# Designing a minibinder for an HTH-like domain

A tyrosine sits in a helix of the target site, with a proline, a valine and a serine just before it and a glutamate and two lysines further along. The target is an HTH-like domain-containing protein from Alphaproteobacteria, and the binder is a helical minibinder of 94 residues. All structures and binding effects here are inferred by computation, not measured.

Target sequence: MTTDQLAQILKGRYANAGRGLTVTSVHLFGIEFAEALKGHPLKEICAHANVPVSYHTEIHKGMKLSPFVTLKP

Starting binder: SSEKEKELRELGRELREKIEKVLELLPDDVLNYLEAAAHNAEDLENSPIDEDAIEFFKDEDSIKEFEEAVSSVPKEDREELLSLHKKIVKVAKQ

A model of the two together, with the target as the first chain:
Amino acid sequence: MTTDQLAQILKGRYANAGRGLTVTSVHLFGIEFAEALKGHPLKEICAHANVPVSYHTEIHKGMKLSPFVTLKP
Amino acid sequence: SSEKEKELRELGRELREKIEKVLELLPDDVLNYLEAAAHNAEDLENSPIDEDAIEFFKDEDSIKEFEEAVSSVPKEDREELLSLHKKIVKVAKQ
């Protein structure tokens, strides 16, 4: 996947997050797309997604969790 | 270093406690950057420190983001939060 494709996915997930779930949506994005995110510039993904740039760490936390969890349908 | 970790732990505790007190005063309909900052500040209190917590604060963009997040906080609390945050950023960059 391209950096732009990943950013557009994050943008939609973040924008559609329920109240109180914005950071949660970033963690879930990192979990779901952990493999695709490897090697991509996470700060640029945040910037293009209109997510706080410092949340690149929240994406990375999701990527670290990915091997140990399964997301609910 | 051990001294860096000690400084981050103390500053993280102070920031987390101040944010938690301020969050009790904010409207329920705002989950915001301050909750993320409080959780990362809590992570600075742990040993070993999660590098993502250090990176969260290390970023120059975090200064502007934190300023925006506290903009609706009363002046005295806002100034304390900004001061603590800047100290954490400075130490995290060492």

Each variant is made from the working design, the best so far, and compared with it. Target residues are marked as such, and all others belong to the binder.

## Variant 1

Q: Do Ala36Leu and Ser47Asn damage binding to the target?

A: They don't; predicted binding improves greatly. In helix 2, Ala36 touches only target Tyr55, whereas leucine also reaches target Val23, Ser54 and Glu58. Nearby His39 gains contacts, while Tyr33 and Phe56 lose some. Loop position 47 has no lasting contact in either form, so better nonpolar filling by leucine is the likely explanation, although the swaps are not tested apart. Both enter the working design.

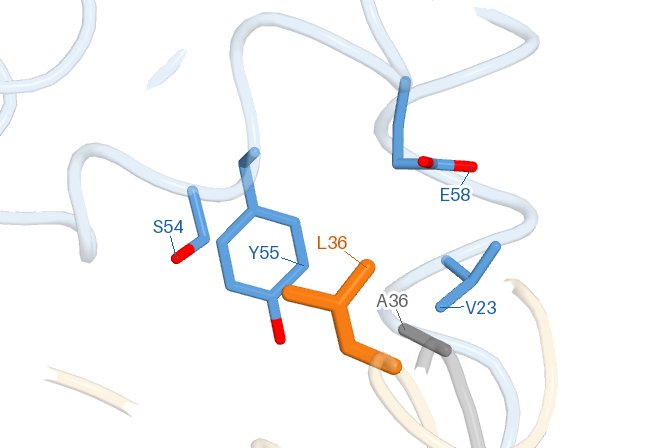
Ala36Leu, with the old side chain gray, the new one orange, and target Val23, Ser54, Tyr55 and Glu58 blue. These views use one predicted model apiece and draw its polar contacts as dashes; the text follows the consensus of the predictions, so the two can differ.

## Variant 2

Q: Briefly, what does Lys6Glu do to binding?

A: It has essentially no predicted effect. The swap reverses a charge in helix 1, where neither side chain holds a contact with the target. Elsewhere, Asp50 loses its salt bridge to target Lys64 at no apparent cost. Lys6 stays.

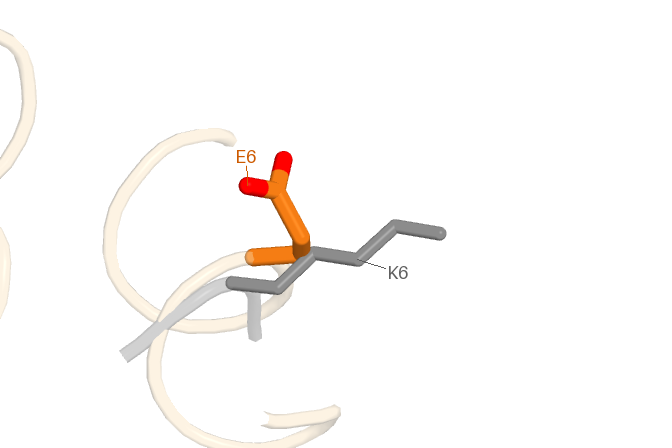
Lys6Glu, with no target residue near enough to draw.

## Variant 3

Q: Are Asn40Tyr and Ser62Val neutral as far as binding goes?

A: No, they are predicted to be very detrimental. Asn40 in helix 2 hydrogen-bonds to target Glu58 and Lys61. Tyrosine keeps those partners and adds target Thr57, but neighbouring His39 loses contacts. In helix 4, Val62 still touches target Ser54 but lacks the hydroxyl that bonded to it. Crowding by the ring or the missing bond could be responsible. Neither swap is kept.

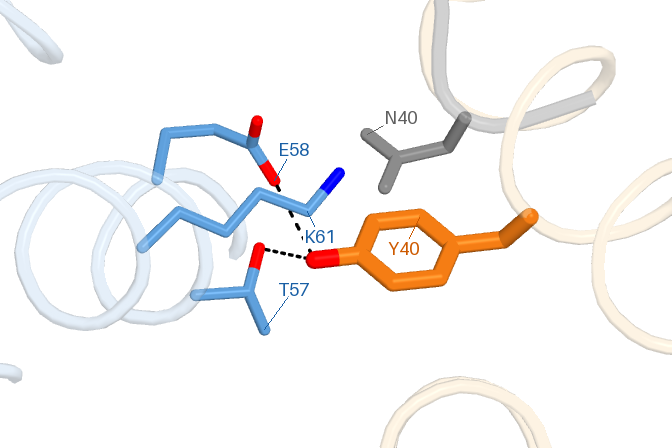
Asn40Tyr with target Thr57, Glu58 and Lys61.

## Variant 4

Q: Do Tyr33Met and Asp52Thr reduce how well the binder holds on?

A: Yes, the modelled hold is sharply reduced. Met33 in helix 2 still lies against target Pro52 and Ser54 but loses tyrosine's hydrogen bond to the latter. In helix 3, Thr52 gives up aspartate's contacts with target His60, and the salt bridge to target Lys64 becomes a hydrogen bond. Losing an acid beside a basic patch plausibly hurts, though either swap may contribute. Both are discarded.

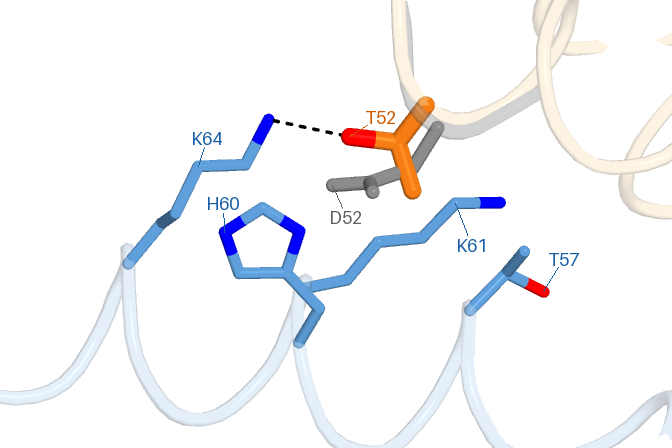
Asp52Thr with target Thr57, His60, Lys61 and Lys64.

## Variant 5

Q: Could Asp52Ser give the binder a tighter hold?

A: No, a looser hold is predicted. The short, uncharged serine still touches target Lys61 but loses both the hydrogen bond to target His60 and the salt bridge to target Lys64. This swap stands alone, so it supports the inference that the carboxylate matters here. Asp52 stays.

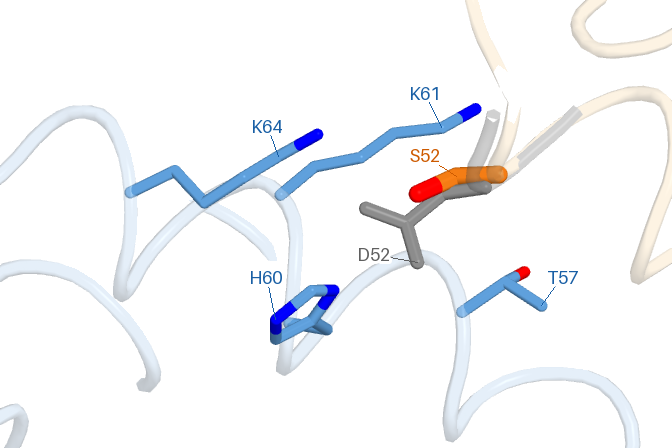
Asp52Ser with target Thr57, His60, Lys61 and Lys64.

## Variant 6

Q: Would you keep or drop the variant with Asp43Val and Asp50Ile?

A: Drop it; predicted binding suffers badly. Asp43 in helix 2 pairs with target Lys61, and Asp50 in the following loop with target Lys64. Nonpolar side chains cannot form these salt bridges, which may explain the loss. The variant cannot be placed reliably on the target, so its new contacts are unknown.

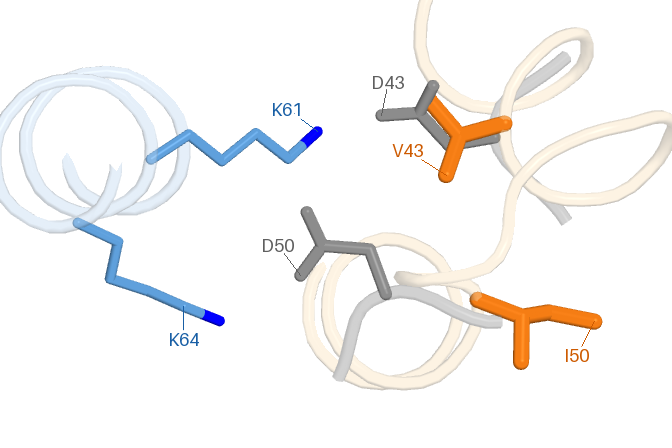
Asp50Ile and Asp43Val with target Lys61 and Lys64.

## Variant 7

Q: Do His39Asn and Glu55Asp harm binding?

A: They don't; computed binding is stable. His39 in helix 2 rests on target Val23 and His27 and hydrogen-bonds to target Glu58 and Lys61, whereas asparagine only grazes that valine. Shortening Glu55 in helix 3 leaves little contact with target Thr57. These contacts appear dispensable, but with nothing gained the working design is unchanged.

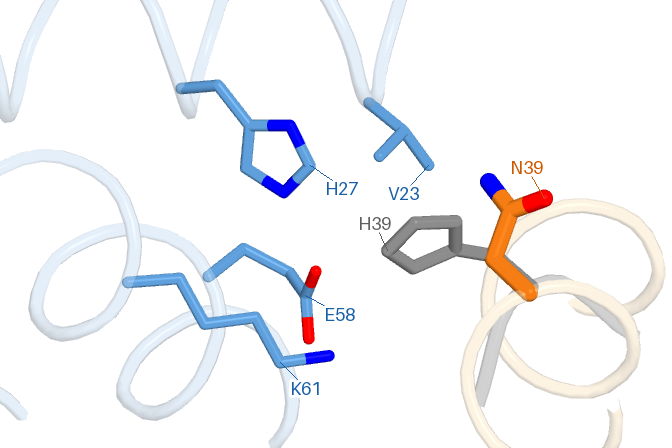
His39Asn with target Val23, His27, Glu58 and Lys61.

## Variant 8

Q: In short, how does Glu35Asp affect binding?

A: It improves predicted binding. This helix 2 acid keeps its charge and loses one carbon. Glutamate just brushes target Gly20, and aspartate brushes target Gly20 and Val23, so direct contacts explain little. Elsewhere, Leu26, Asp28 and Leu31 gain contacts with target Arg19, while His39 and Asp50 lose some of theirs. The shorter side chain may let the binder settle closer to that target loop. Asp35 joins the working design.

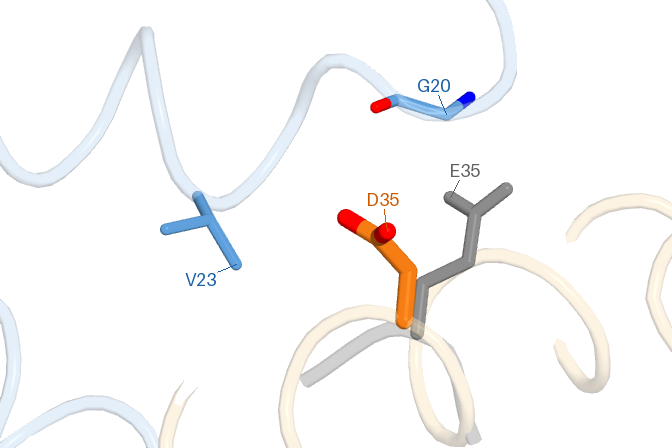
Glu35Asp with target Gly20 and Val23.

## Variant 9

Q: Is Lys18Glu with Leu31Phe a neutral change?

A: No, it is predicted to be beneficial. Leu31 in helix 2 leans on target Arg19, and phenylalanine covers target Gly20 as well. A flat ring can lie along an arginine and over the backbone that glycine leaves exposed. That is the likelier source of the gain, since position 18 in helix 1 has no persistent contact either way, but neither swap is tested alone. Both are carried forward.

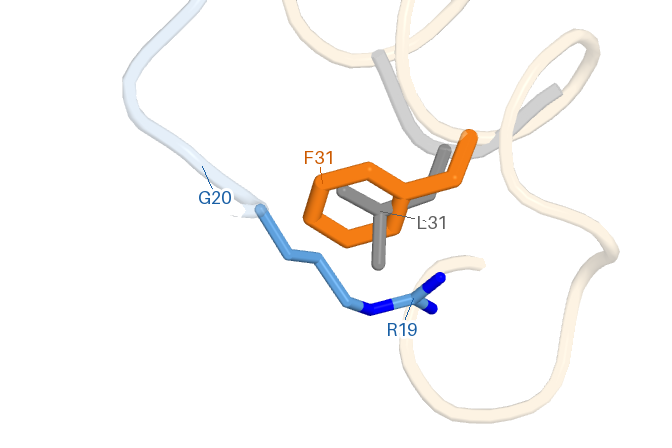
Leu31Phe with target Arg19 and Gly20.

## Variant 10

Q: Do Asn40Phe and Ser62Arg weaken the binder's hold?

A: Yes, the computed hold is much weaker. Phenylalanine cannot make asparagine's hydrogen bonds to target Glu58 and Lys61, and only skims the surface. Arg62 touches target Ser54 without bonding to it, and Tyr33 loses its bond there too. As in variant 3, small polar residues seem preferable at one or both positions. Neither swap is kept.

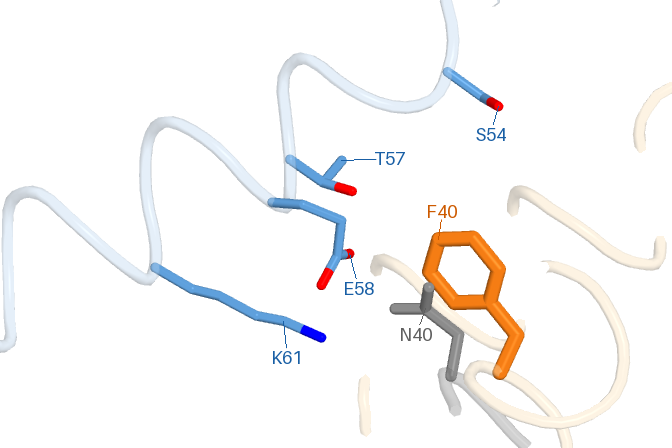
Asn40Phe with target Ser54, Thr57, Glu58 and Lys61.

## Variant 11

Q: Could Asp35Pro and Ser62Lys tighten the hold?

A: No, a far looser hold is expected. No dependable bound arrangement emerges, so any reason is tentative. Asp35 has only faint contact with the target, but proline may distort helix 2. Lysine puts a long, charged chain where the small Ser62 bonds to target Ser54. Both swaps are discarded.

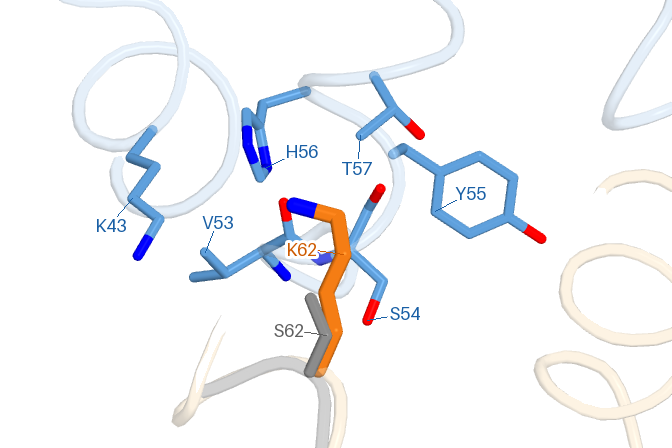
Ser62Lys, overlaid on the working design's pose, with target Lys43, Val53, Ser54, Tyr55, His56 and Thr57.

## Variant 12

Q: Would you keep or drop Leu26Glu with Leu36Gly?

A: Drop the pair; modelled binding suffers. Loop residue 26 bonds to target Arg19 through its backbone, and glutamate preserves that link. Gly36 hardly reaches target Val23 and Tyr55 and loses target Ser54 and Glu58. Tyr33 and Phe56 regain contact with target Tyr55, apparently without compensating. Lost packing at 36 would fit variant 1, and glycine may also loosen the helix.

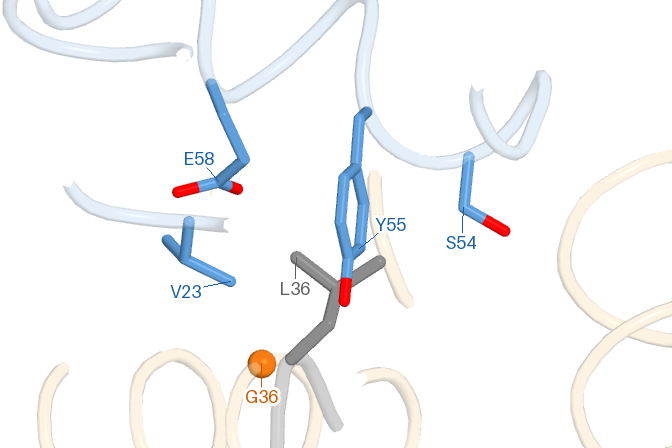
Leu36Gly with target Val23, Ser54, Tyr55 and Glu58.

## Variant 13

Q: Do Leu26Met and His39Asn damage binding?

A: They don't; predicted binding holds steady. Met26 keeps the backbone bond to target Arg19, which needs no particular side chain. Asn39 again has less contact with target Val23 than histidine does, and again this seems to matter little. The working design is unchanged.

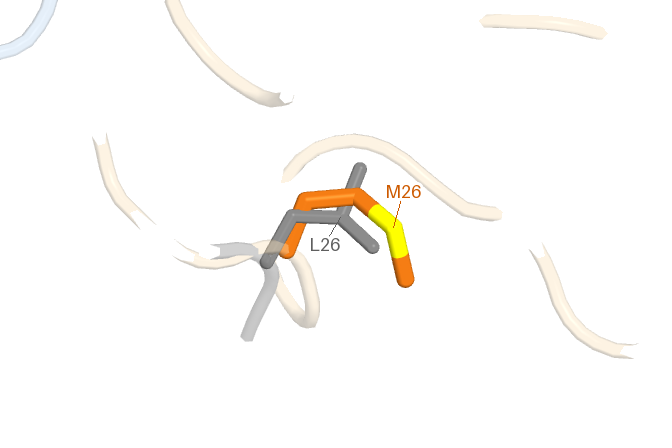
Leu26Met, with no target residue near enough to draw.

## Variant 14

Q: Briefly, what does Asp28Val mean for binding?

A: No real change is predicted. Asp28 in helix 2 forms a salt bridge with target Arg19, while valine makes no lasting contact. The backbone bond from Leu26 to that arginine also disappears. These polar links may add little, perhaps because water competes for them. Asp28 stays.

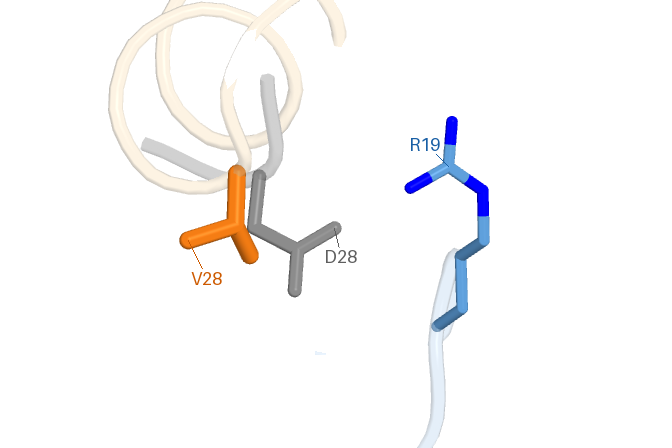
Asp28Val with target Arg19.

## Variant 15

Q: Are Glu24Tyr and Asp61Thr neutral for binding?

A: Yes, they are predicted to be about neutral. Loop position 24 only brushes target Arg19 in either form. In helix 4, Thr61 keeps aspartate's contact with target Val53 but loses its salt bridge to target Lys43. Gains elsewhere, including Asp50 pairing with target Lys64, may offset this. Neither swap is adopted.

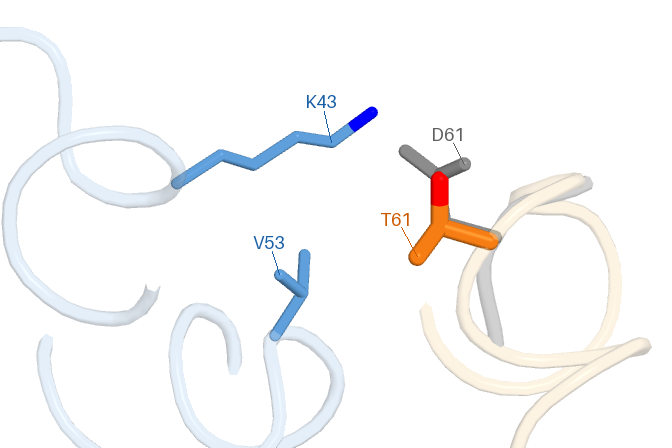
Asp61Thr with target Lys43 and Val53.

## Variant 16

Q: Does Ser72Ala reduce the binder's hold?

A: No, the modelled hold is unaffected. Neither side chain at this helix 4 position stays in contact with the target, so removing the hydroxyl takes nothing from the interface. Ser72 stays.

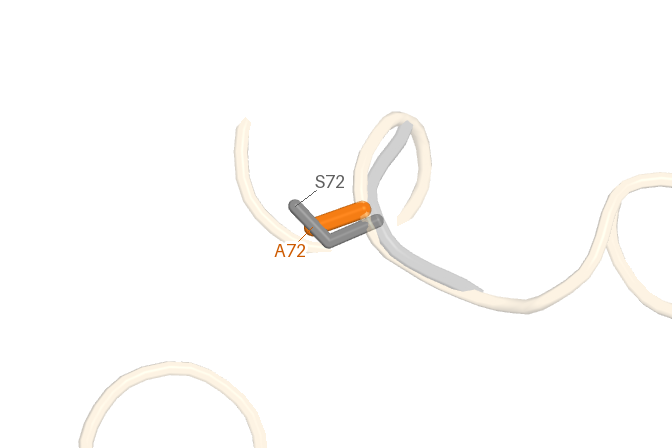
Ser72Ala, with no target residue near enough to draw.

## Variant 17

Q: Could Tyr33Phe give a tighter hold?

A: No, the predicted hold stays similar. Phenylalanine loses the hydrogen bond to target Ser54 but still presses against target Pro52 and Ser54. The ring therefore seems more useful than its hydroxyl. The working design retains Tyr33.

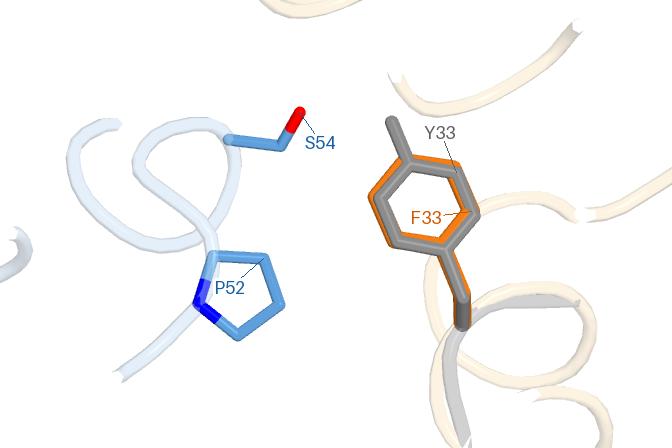
Tyr33Phe with target Pro52 and Ser54.

## Variant 18

Q: Would you keep or drop Glu55Asp with Asp59Asn?

A: Either would do; computed binding hardly shifts. Like glutamate, Asp55 bonds to target His56 and touches target Thr57. In the following loop, Asn59 replaces a salt bridge to target Lys43 with a hydrogen bond. Both positions keep their partners, which probably explains the tolerance. The working design is unchanged.

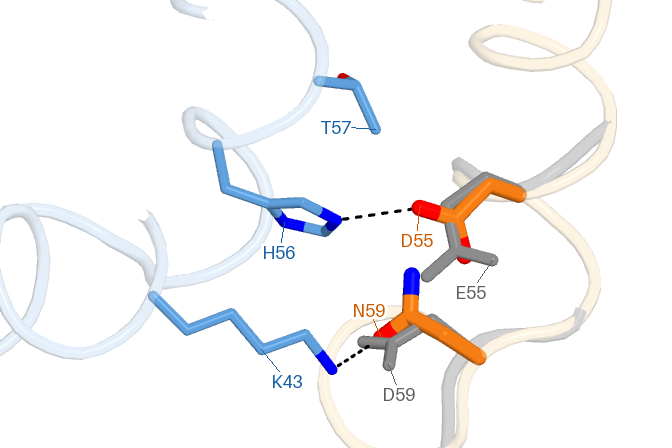
Glu55Asp and Asp59Asn with target Lys43, His56 and Thr57.

## Variant 19

Q: Do Asp35Asn and Glu65Arg harm binding?

A: They do; predicted binding suffers. Glu65 in helix 4 hydrogen-bonds to the backbone of target Val53 and Ser54 and to that serine's side chain. An acid suits the start of a helix, where backbone NH groups are exposed. Arginine loses these bonds and touches only target Pro52. Asn35 still grazes target Gly20 and Val23, so the charge reversal is the likelier cause, though it is not isolated. Neither swap is kept.

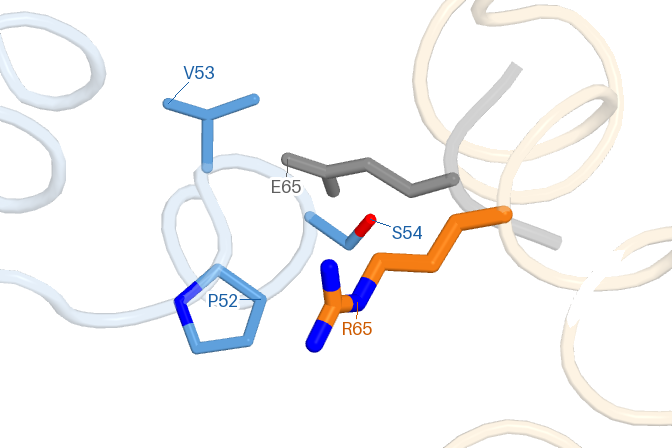
Glu65Arg with target Pro52, Val53 and Ser54.

## The resulting design

The best design is variant 9, which carries Lys18Glu, Leu31Phe, Glu35Asp, Ala36Leu and Ser47Asn. It is predicted to bind far better than the starting binder, and its interface is modelled with confidence.

Final binder: SSEKEKELRELGRELREEIEKVLELLPDDVFNYLDLAAHNAEDLENNPIDEDAIEFFKDEDSIKEFEEAVSSVPKEDREELLSLHKKIVKVAKQ

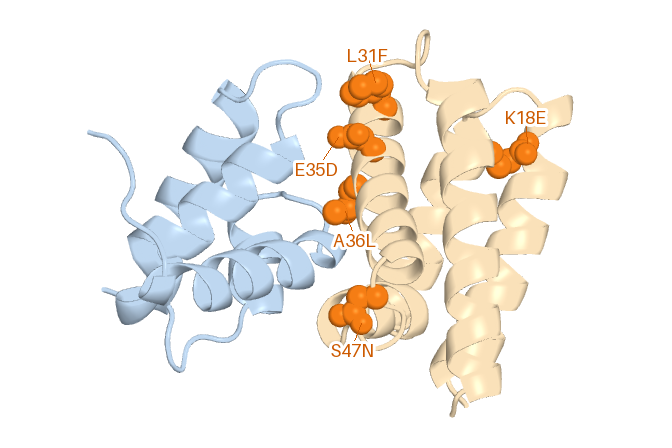
The whole final complex, with the target pale blue, the binder pale orange and the side chains that differ from the start as orange spheres.

## What this target wants from a binder

The predictions favor substantial nonpolar side chains along helix 2: leucine at 36 against target Val23 and Tyr55, phenylalanine at 31 over target Arg19 and Gly20, and an aromatic ring at 33 beside target Pro52. At 35, they prefer aspartate to the longer glutamate.

Around this packing, they favor aspartate at 52 facing target His60 and Lys64, an acid at 43 or 50 (or both) near target Lys61 and Lys64, and glutamate at 65 against the backbone of target Val53 and Ser54. Small hydrogen-bonding residues appear to suit the remaining key positions, with Asn40 meeting target Glu58 and Lys61, and Ser62 meeting target Ser54. The preferences at 35 and 52 rest on single swaps, while the others draw mostly on paired swaps and are less certain.

The predictions argue against bulky replacements at 40 and 62 together, glycine or proline in the binding stretch of helix 2, removing the acids that face target Lys61 and Lys64, and a positive charge at 65. They are largely indifferent to the swaps tried at 6, 24, 28, 39, 55, 59, 61 and 72, even though several of these residues touch the target.